Side-chain swaps in a nanobody against an OmpR family regulator

The target surface in question is formed by a helix and a neighbouring loop that leads into another helix. It belongs to a DNA-binding response regulator of the OmpR family, and the binder modelled against it is a nanobody. All structures and outcomes here are computed predictions, with no experiment behind them.

Target sequence: MPETQVKPKVLVADDERVIADTLAIILNQSGFEATAVYSGEKAVETAKTLKPDMLISDVIMTDLNGIDAAIKIRALLPSCKILLFSGQAATADLLDRARVQGHEFEILAKPVHPQDLLARLRS

Starting nanobody: QLQLVESGGGLVQAGGSMRLSCAASGSISGLDFGWHRQAPGKQRELVAAILPGGTAYDDSVKGRFTISRDNTKNTVYLQMNSLKVEDTAVYYCARLPFTSLLRIYWGQGTQVTVSS

Folding the sequences together gives this model.
């Protein structure tokens, strides 16, 4: 029987739509199945049906921040790999509060080059 | 500062073709670029991206648009074929990745108008 190659599913969350859409398009052409969402609440809602293998999310978003979204998604999908983007010093405080609650996340400092992101996802 | 200048836009009938150019003020070797577009009342969206390892396209233009580069002329191109009225937009060339100040790497934009 022929083997079926299953592409890893990636959920991309960023309230800057140009960034989320650009990353999703690049990922879709690079061996992933990427879906872009533009809010933390939509990320959690979408994760319930999409069941992504990976979440890539900005930390600072206007409705539900990326850390709180990631905590909820980890509860739903314990095997989901989570990468958070941060370009602001204020996100350190949010990460510390999550750590006190028992949650640690991998952080990528902005700006993130597409090739470096792809390498990180494949590792 | 790498400056980007878009050109080649204008009026074209549906089904027609057009090539956009993005001239850079310096070397583009090793850099990544995207063509984006913004239709009236809509958000700016990625159309095509060119990376050292390959190209990527939005589904709405795949098979019709081709992004390319000429490092000796420091120019990035967007060849647009089989144009549709919904392709009407201002087209922007930008470096990737974006900075937190998105307009630092945007060009001025070039208007493309597709008439029925």
């Amino acid at each position: 029987m022929p083997e079926t190659q299953v592409k890893p599913k990636v959920l991309v969350a960023d309230d800057e739509r140009v960034i989320a859409d650009t990353l999703a398009i690049i990922l879709n052409q690079s061996g992933f199945e990427a879906t872009a969402v533009y809010s933390g609440e939509k990320a959690v809602e979408t994760a319930k049906t999409l069941k992504p293998d990976m979440l890539i999310s900005d930390v600072i978003m206007t409705d539900l921040n990326g850390i709180d979204a990631a905590i909820k998604i980890r509860a739903l999908l314990p095997s989901c790999k989570i990468l958070l983007f941060s370009g602001q010093a204020a996100t350190a405080d949010l990460l510390d509060r999550a750590r006190v609650q028992g949650h640690e996340f991998e952080i990528l400092a902005k700006p993130v080059h597409p090739q470096d992101l792809l390498a990180r996802l494949r590792s | 500062q790498l400056q980007l200048v878009e050109s080649g836009g204008g009026l074209v009938q549906a089904g027609g073709s057009m090539r956009l150019s993005c001239a850079a003020s310096g070397s583009i070797s090793g850099l990544d670029f995207g063509w984006h577009r913004q239709a009236p009342g809509k958000q700016r969206e990625l159309v095509a991206a060119i990376l050292p390892g390959g190209t990527a396209y939005d589904d709405s233009v795949k098979g019709r648009f081709t992004i390319s580069r000429d490092n000796t002329k420091n120019t990035v191109y967007l060849q647009m074929n089989s144009l549709k009225v919904e392709d009407t937009a201002v087209y922007y060339c930008a470096r990737l990745p974006f900075t937190s100040l998105l307009r630092i790497y945007w060009g001025q934009g070039t208007q493309v108008t597709v008439s029925s």

Residues are numbered sequentially along each chain, not by an antibody scheme. Every swap is in the binder, and each variant is built on the running best and compared with it. At first that is the starting design, which cannot be placed reliably on the target.

Asp32Tyr + Leu51Arg, in the binding loops CDR1 and CDR2, makes predicted binding weaker. A small acid becomes an aromatic ring and a hydrophobic side chain becomes a positive one, but without a dependable pose neither can be tied to a contact.

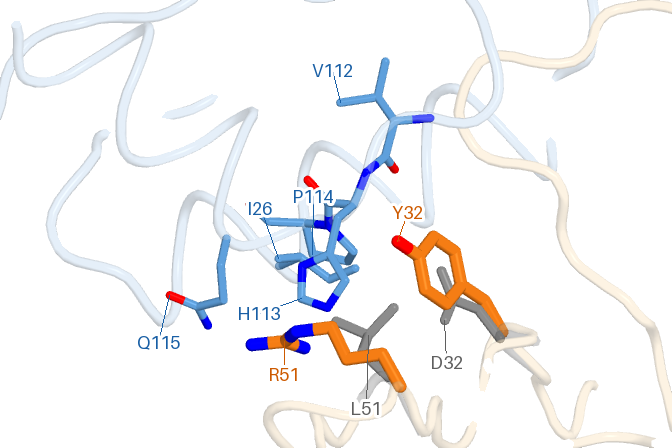
Asp32Tyr + Leu51Arg, with old side chains in gray, new ones in orange, and target Ile26 and Val112 to Gln115 in blue. Here and below, any dashes link polar atoms that lie close in one sampled model; the text follows the consensus of the predictions, so the two can differ.

With Phe98Asn, in CDR3, the modelled interaction gets weaker. Trading a large ring for a small amide may remove useful hydrophobic surface, though the binder's position remains uncertain.

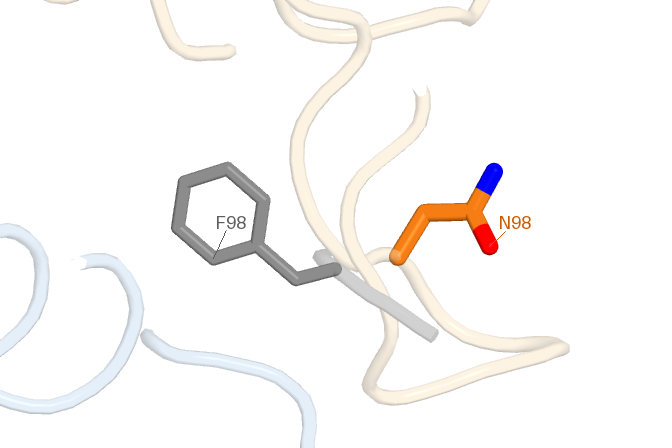
Phe98Asn, with no target residue close enough to draw.

Thr55Gln, in CDR2, is predicted to impair binding. Glutamine is longer and more flexible than threonine, but there is no trustworthy interface to show why that matters.

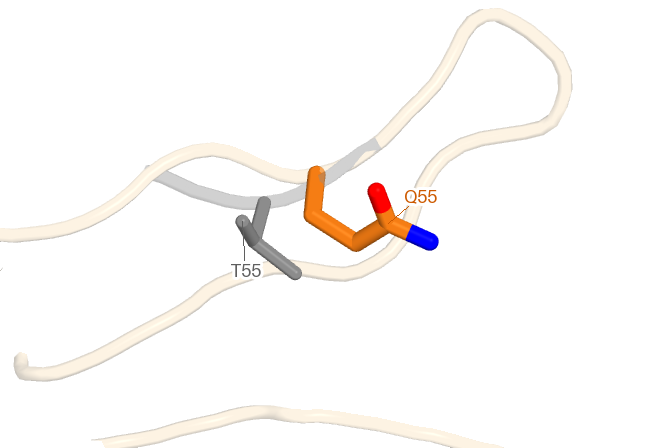
Thr55Gln, with no target residue within drawing range.

For Ala56Arg + Asp58Val, also in CDR2, predicted binding is weaker. The pair adds bulk and makes the loop more positive. The pose is still unresolved, and either swap could be responsible.

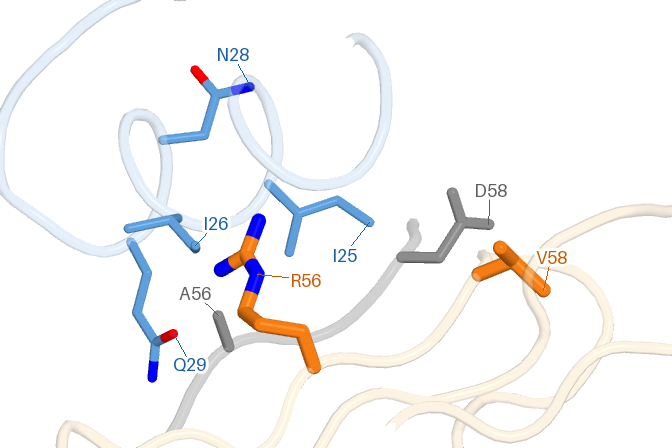
Ala56Arg + Asp58Val beside target Ile25, Ile26, Asn28 and Gln29.

Phe98Tyr leaves predicted binding about the same, and the pose stays in doubt. Set against the asparagine variant, this suggests that the ring matters and an added hydroxyl is tolerated. Phenylalanine stays.

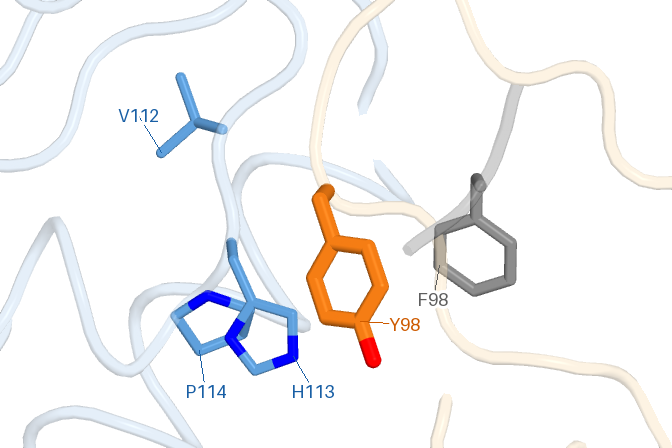
Phe98Tyr with target Val112, His113 and Pro114.

Ala49Arg + Ala56Tyr weakens the modelled interaction. Two small CDR2 side chains become large ones, with no reliable contacts to explain the loss. The starting design is still the running best.

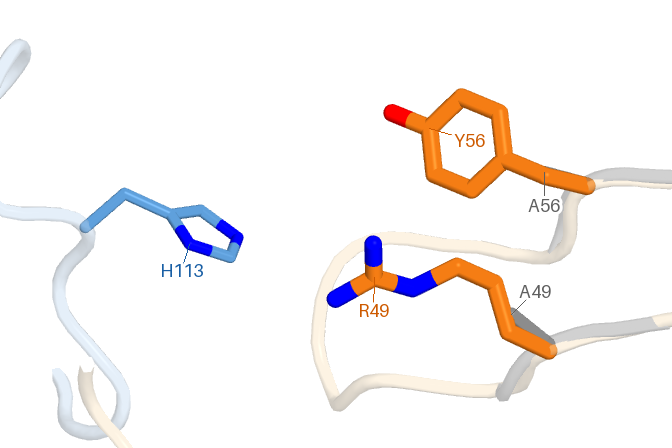
Ala49Arg + Ala56Tyr with target His113.

Leu96Ile + Leu102Pro, both in CDR3, is predicted to improve binding and becomes the running best. The nanobody now takes a well-defined position, with its Ile96 resting against target Pro114. Binder Pro102 makes no lasting contact, but proline restricts the backbone and could help shape the loop. Because the swaps arrive together, neither can claim the gain alone.

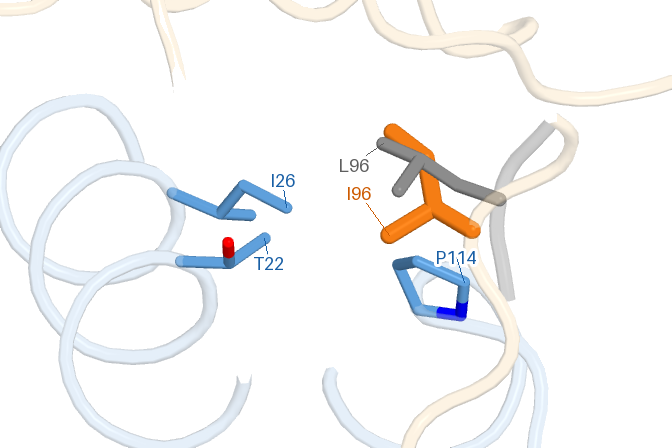
Leu96Ile with target Thr22, Ile26 and Pro114.

Predicted binding is weaker with Ile96Tyr + Pro97Glu. Beforehand, binder Ile96 lies against target Pro114 and binder Pro97 has no persistent partner; afterwards, the pose itself is uncertain. A bulky ring, a new charge or the loss of proline's stiffness could each unsettle CDR3, and the pair is dropped.

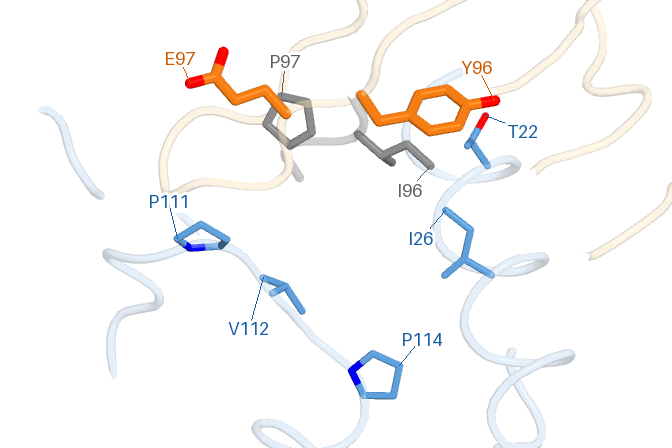
Ile96Tyr + Pro97Glu with target Thr22, Ile26, Pro111, Val112 and Pro114.

Leu101Pro, in CDR3, makes little difference to predicted binding. The leucine only grazes target Lys110, and the proline has no regular contact, yet the nanobody shifts. Binder His36, Gln43 and Leu51 come to lie against target Val18, Arg17 and Ile26, respectively. Meanwhile binder Asp32 loses its hydrogen bond to target His113, and both it and Leu51 leave target Pro114. Gains and losses appear to cancel, and the running best is unchanged.

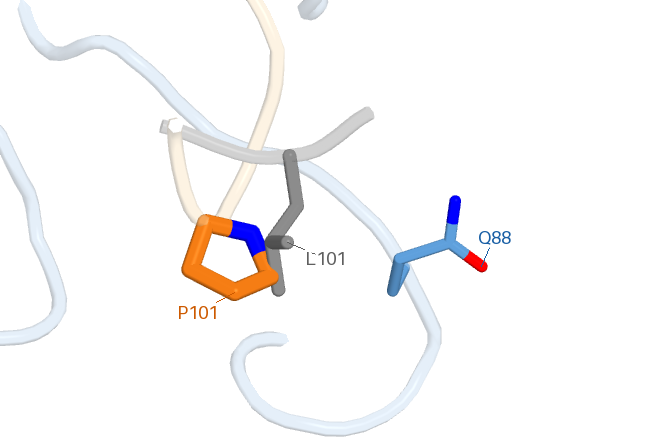
Leu101Pro with target Gln88.

With Leu101Pro + Ile104Thr, the modelled interaction gets stronger, and both swaps are carried forward. In CDR3, Ile104 only brushes target Val18, whereas Thr104 sits against it and hydrogen-bonds to target Glu16. Threonine suits such a mixed patch, offering both a methyl group and a hydroxyl.

Pro101 still has no stable contact, and the pose again moves. Binder His36 and Leu51 meet target Val18 and Ile26, and binder Thr55 gains a backbone hydrogen bond to target Gln29. Binder Asp32 lets go of target His113 and Pro114, and binder Ala56 of target Gln29. Since Leu101Pro alone is neutral, the threonine seems to make the difference, at least alongside that proline.

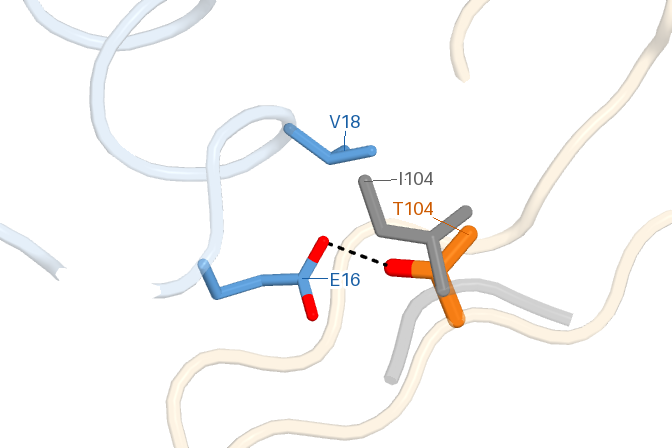
Ile104Thr with target Glu16 and Val18.

Thr55Ala gives stronger predicted binding and is kept. The backbone hydrogen bond from this CDR2 position to target Gln29 fades to a glancing touch, so the contacts do not account for the gain. A preference for a small side chain would fit both this result and the earlier glutamine, although that was tried in a different background.

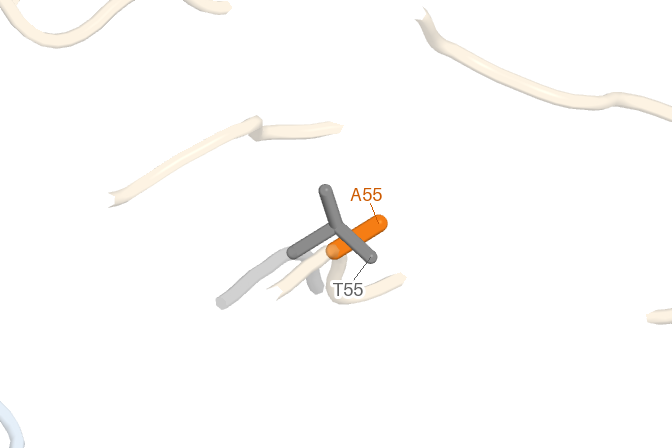
Thr55Ala, with no target residue near enough to appear.

Ile96Leu, which restores the starting residue, is predicted to improve binding and joins the running best. Isoleucine presses against target Val18 and Thr22, while leucine only skims them. Elsewhere, binder Asp32 regains its hydrogen bond to target His113, and both Asp32 and binder Leu51 settle against that histidine, though binder Thr104 loses its bond to target Glu16. Moving the side chain's branch away from the backbone may let the nanobody seat itself better around His113. A swap can thus reduce its own contacts and still help the modelled interface.

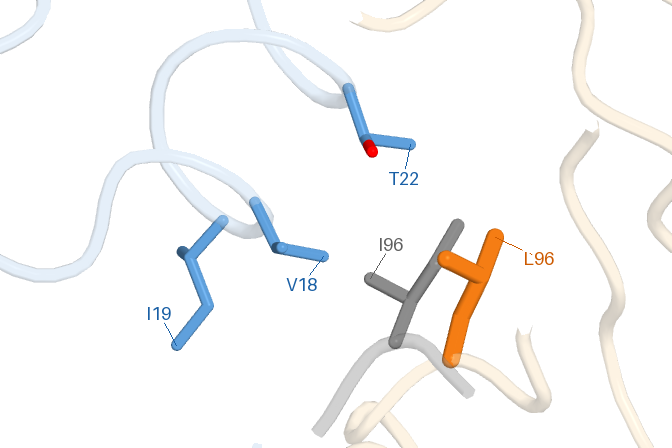
Ile96Leu with target Val18, Ile19 and Thr22.

Phe98Ile makes predicted binding much weaker. The phenylalanine spans the site, touching target Ile19 and Thr22 on one side and His113 and Pro114 on the other. In a shifted pose, isoleucine instead meets target Leu23, Phe85, Val112, Pro114 and Leu117. Binder Ala56 and Leu96 pick up target Gln29 and Pro114, but binder Asp32 parts from target His113, and framework Leu46 from target Asp21. Hydrophobicity alone seems insufficient: the flat ring may hold the binder where its other contacts can form.

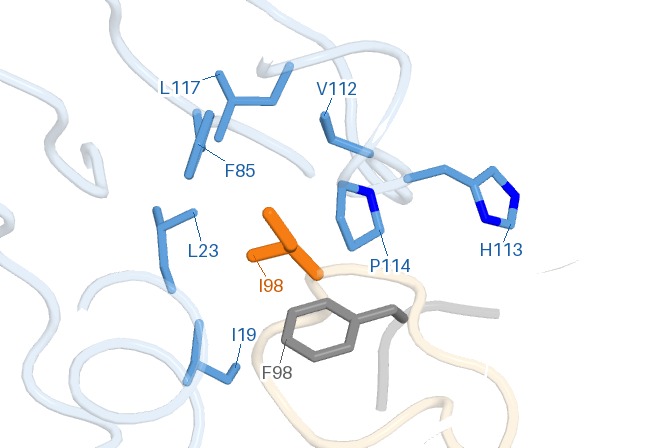
Phe98Ile among target Ile19, Leu23, Phe85, Val112, His113, Pro114 and Leu117.

The modelled interaction gets far weaker with Pro97Trp. In the running best, this CDR3 proline nestles against target Val18 and Ile19; with tryptophan, the binder can no longer be placed with confidence. The large ring probably does not fit, or the loop may need proline's constraint.

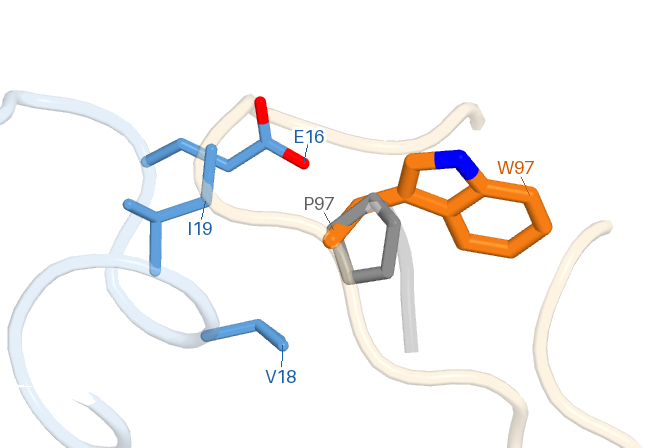
Pro97Trp, overlaid on the earlier pose, with target Glu16, Val18 and Ile19.

Pro97Asn + Phe98Ile is predicted to impair binding severely. As the pose shifts, position 97 leaves target Val18 and Ile19 for a faint touch on Pro111 and Val112. Binder Ile98 forms a backbone-to-backbone hydrogen bond with target Val112 and lies against it, His113, Pro114 and Leu117, without the ring's reach to Ile19 and Thr22. New contacts from binder Pro52, Ala56 and Leu96 do not compensate. As with Phe98Ile alone, binder Asp32 and Leu46 lose target His113 and Asp21, so the asparagine's share of the damage is unclear.

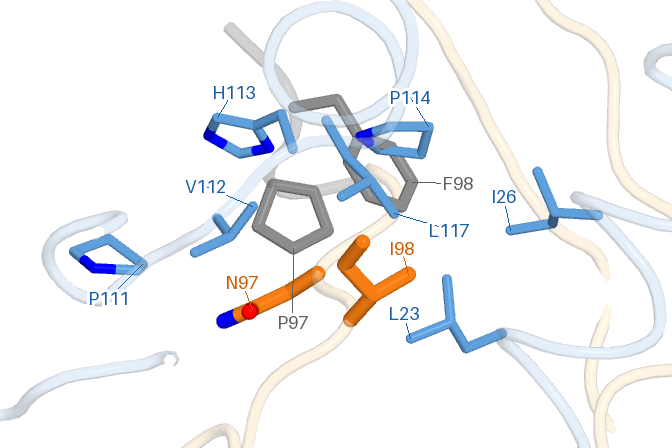
Pro97Asn + Phe98Ile with target Leu23, Ile26, Pro111 to Pro114, and Leu117.

Gly53Glu + Ala56Tyr, in CDR2, leaves the modelled interaction essentially level and is not kept. Where glycine hardly reaches target Gln115, glutamate lies against it and forms a hydrogen bond. Position 56 exchanges target Ile25 for Gln29 while keeping Ile26. However, binder Leu46 loses target Asp21, and binder Ala55 loses the backbone hydrogen bond to target Gln29 that it makes in the running best. These losses plausibly offset the new bond.

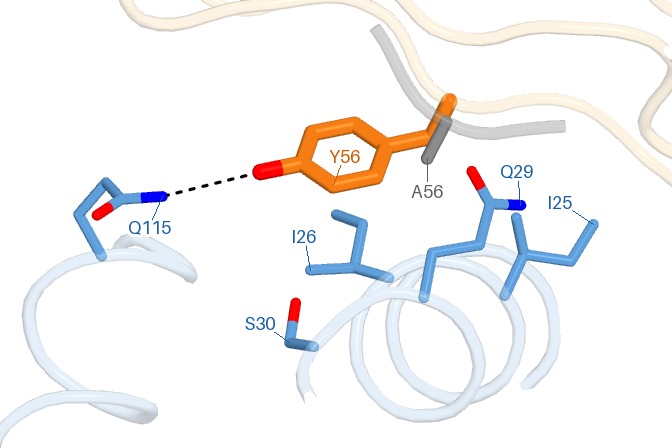
Ala56Tyr with target Ile25, Ile26, Gln29, Ser30 and Gln115.

The best design overall carries Thr55Ala + Leu101Pro + Leu102Pro + Ile104Thr. Its predicted binding is far stronger than that of the start, and its interface is modelled with confidence.

Final nanobody: QLQLVESGGGLVQAGGSMRLSCAASGSISGLDFGWHRQAPGKQRELVAAILPGGAAYDDSVKGRFTISRDNTKNTVYLQMNSLKVEDTAVYYCARLPFTSPPRTYWGQGTQVTVSS

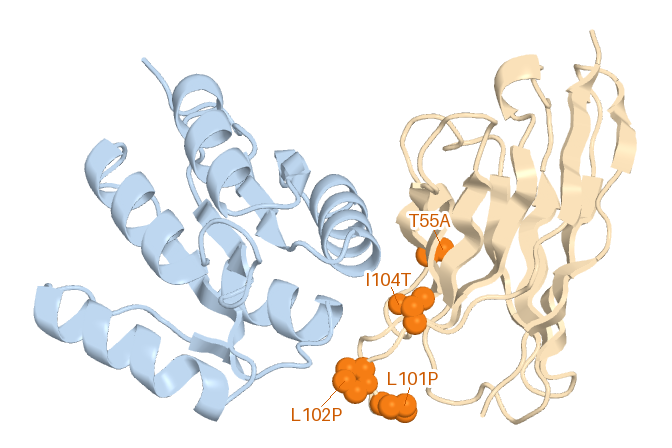
The whole final complex, with the target pale blue, the binder pale orange and the side chains that differ from the start as orange spheres.

Against this target, the predictions favor a binder that bridges the helix running from Arg17 to Gln29 and the patch around His113 and Pro114. CDR3 supplies the centre of that bridge: a compact proline at 97 against target Val18 and Ile19, and an aromatic ring at 98 reaching both sides. Target His113 takes a hydrogen bond from binder Asp32 and is flanked by the nonpolar Leu51 and Pro52 of CDR2.

Along the helix, binder Leu51 and Ala56 offer hydrophobic surface to target Ile26, while binder Ala55 and Tyr57 make backbone hydrogen bonds to target Gln29. The framework contributes too, with Leu46 on target Asp21, Thr22 and Ile25, Trp106 on target Val18, and Gln43 on target Arg17.

Around these contacts, the predictions favor a small residue at binder position 55, leucine over isoleucine at 96, and threonine at 104 in a loop carrying prolines at 101 and 102. They argue against removing the ring at 98 or putting a bulky residue at 97, and they show no benefit from new contacts that come at the cost of the existing bridge.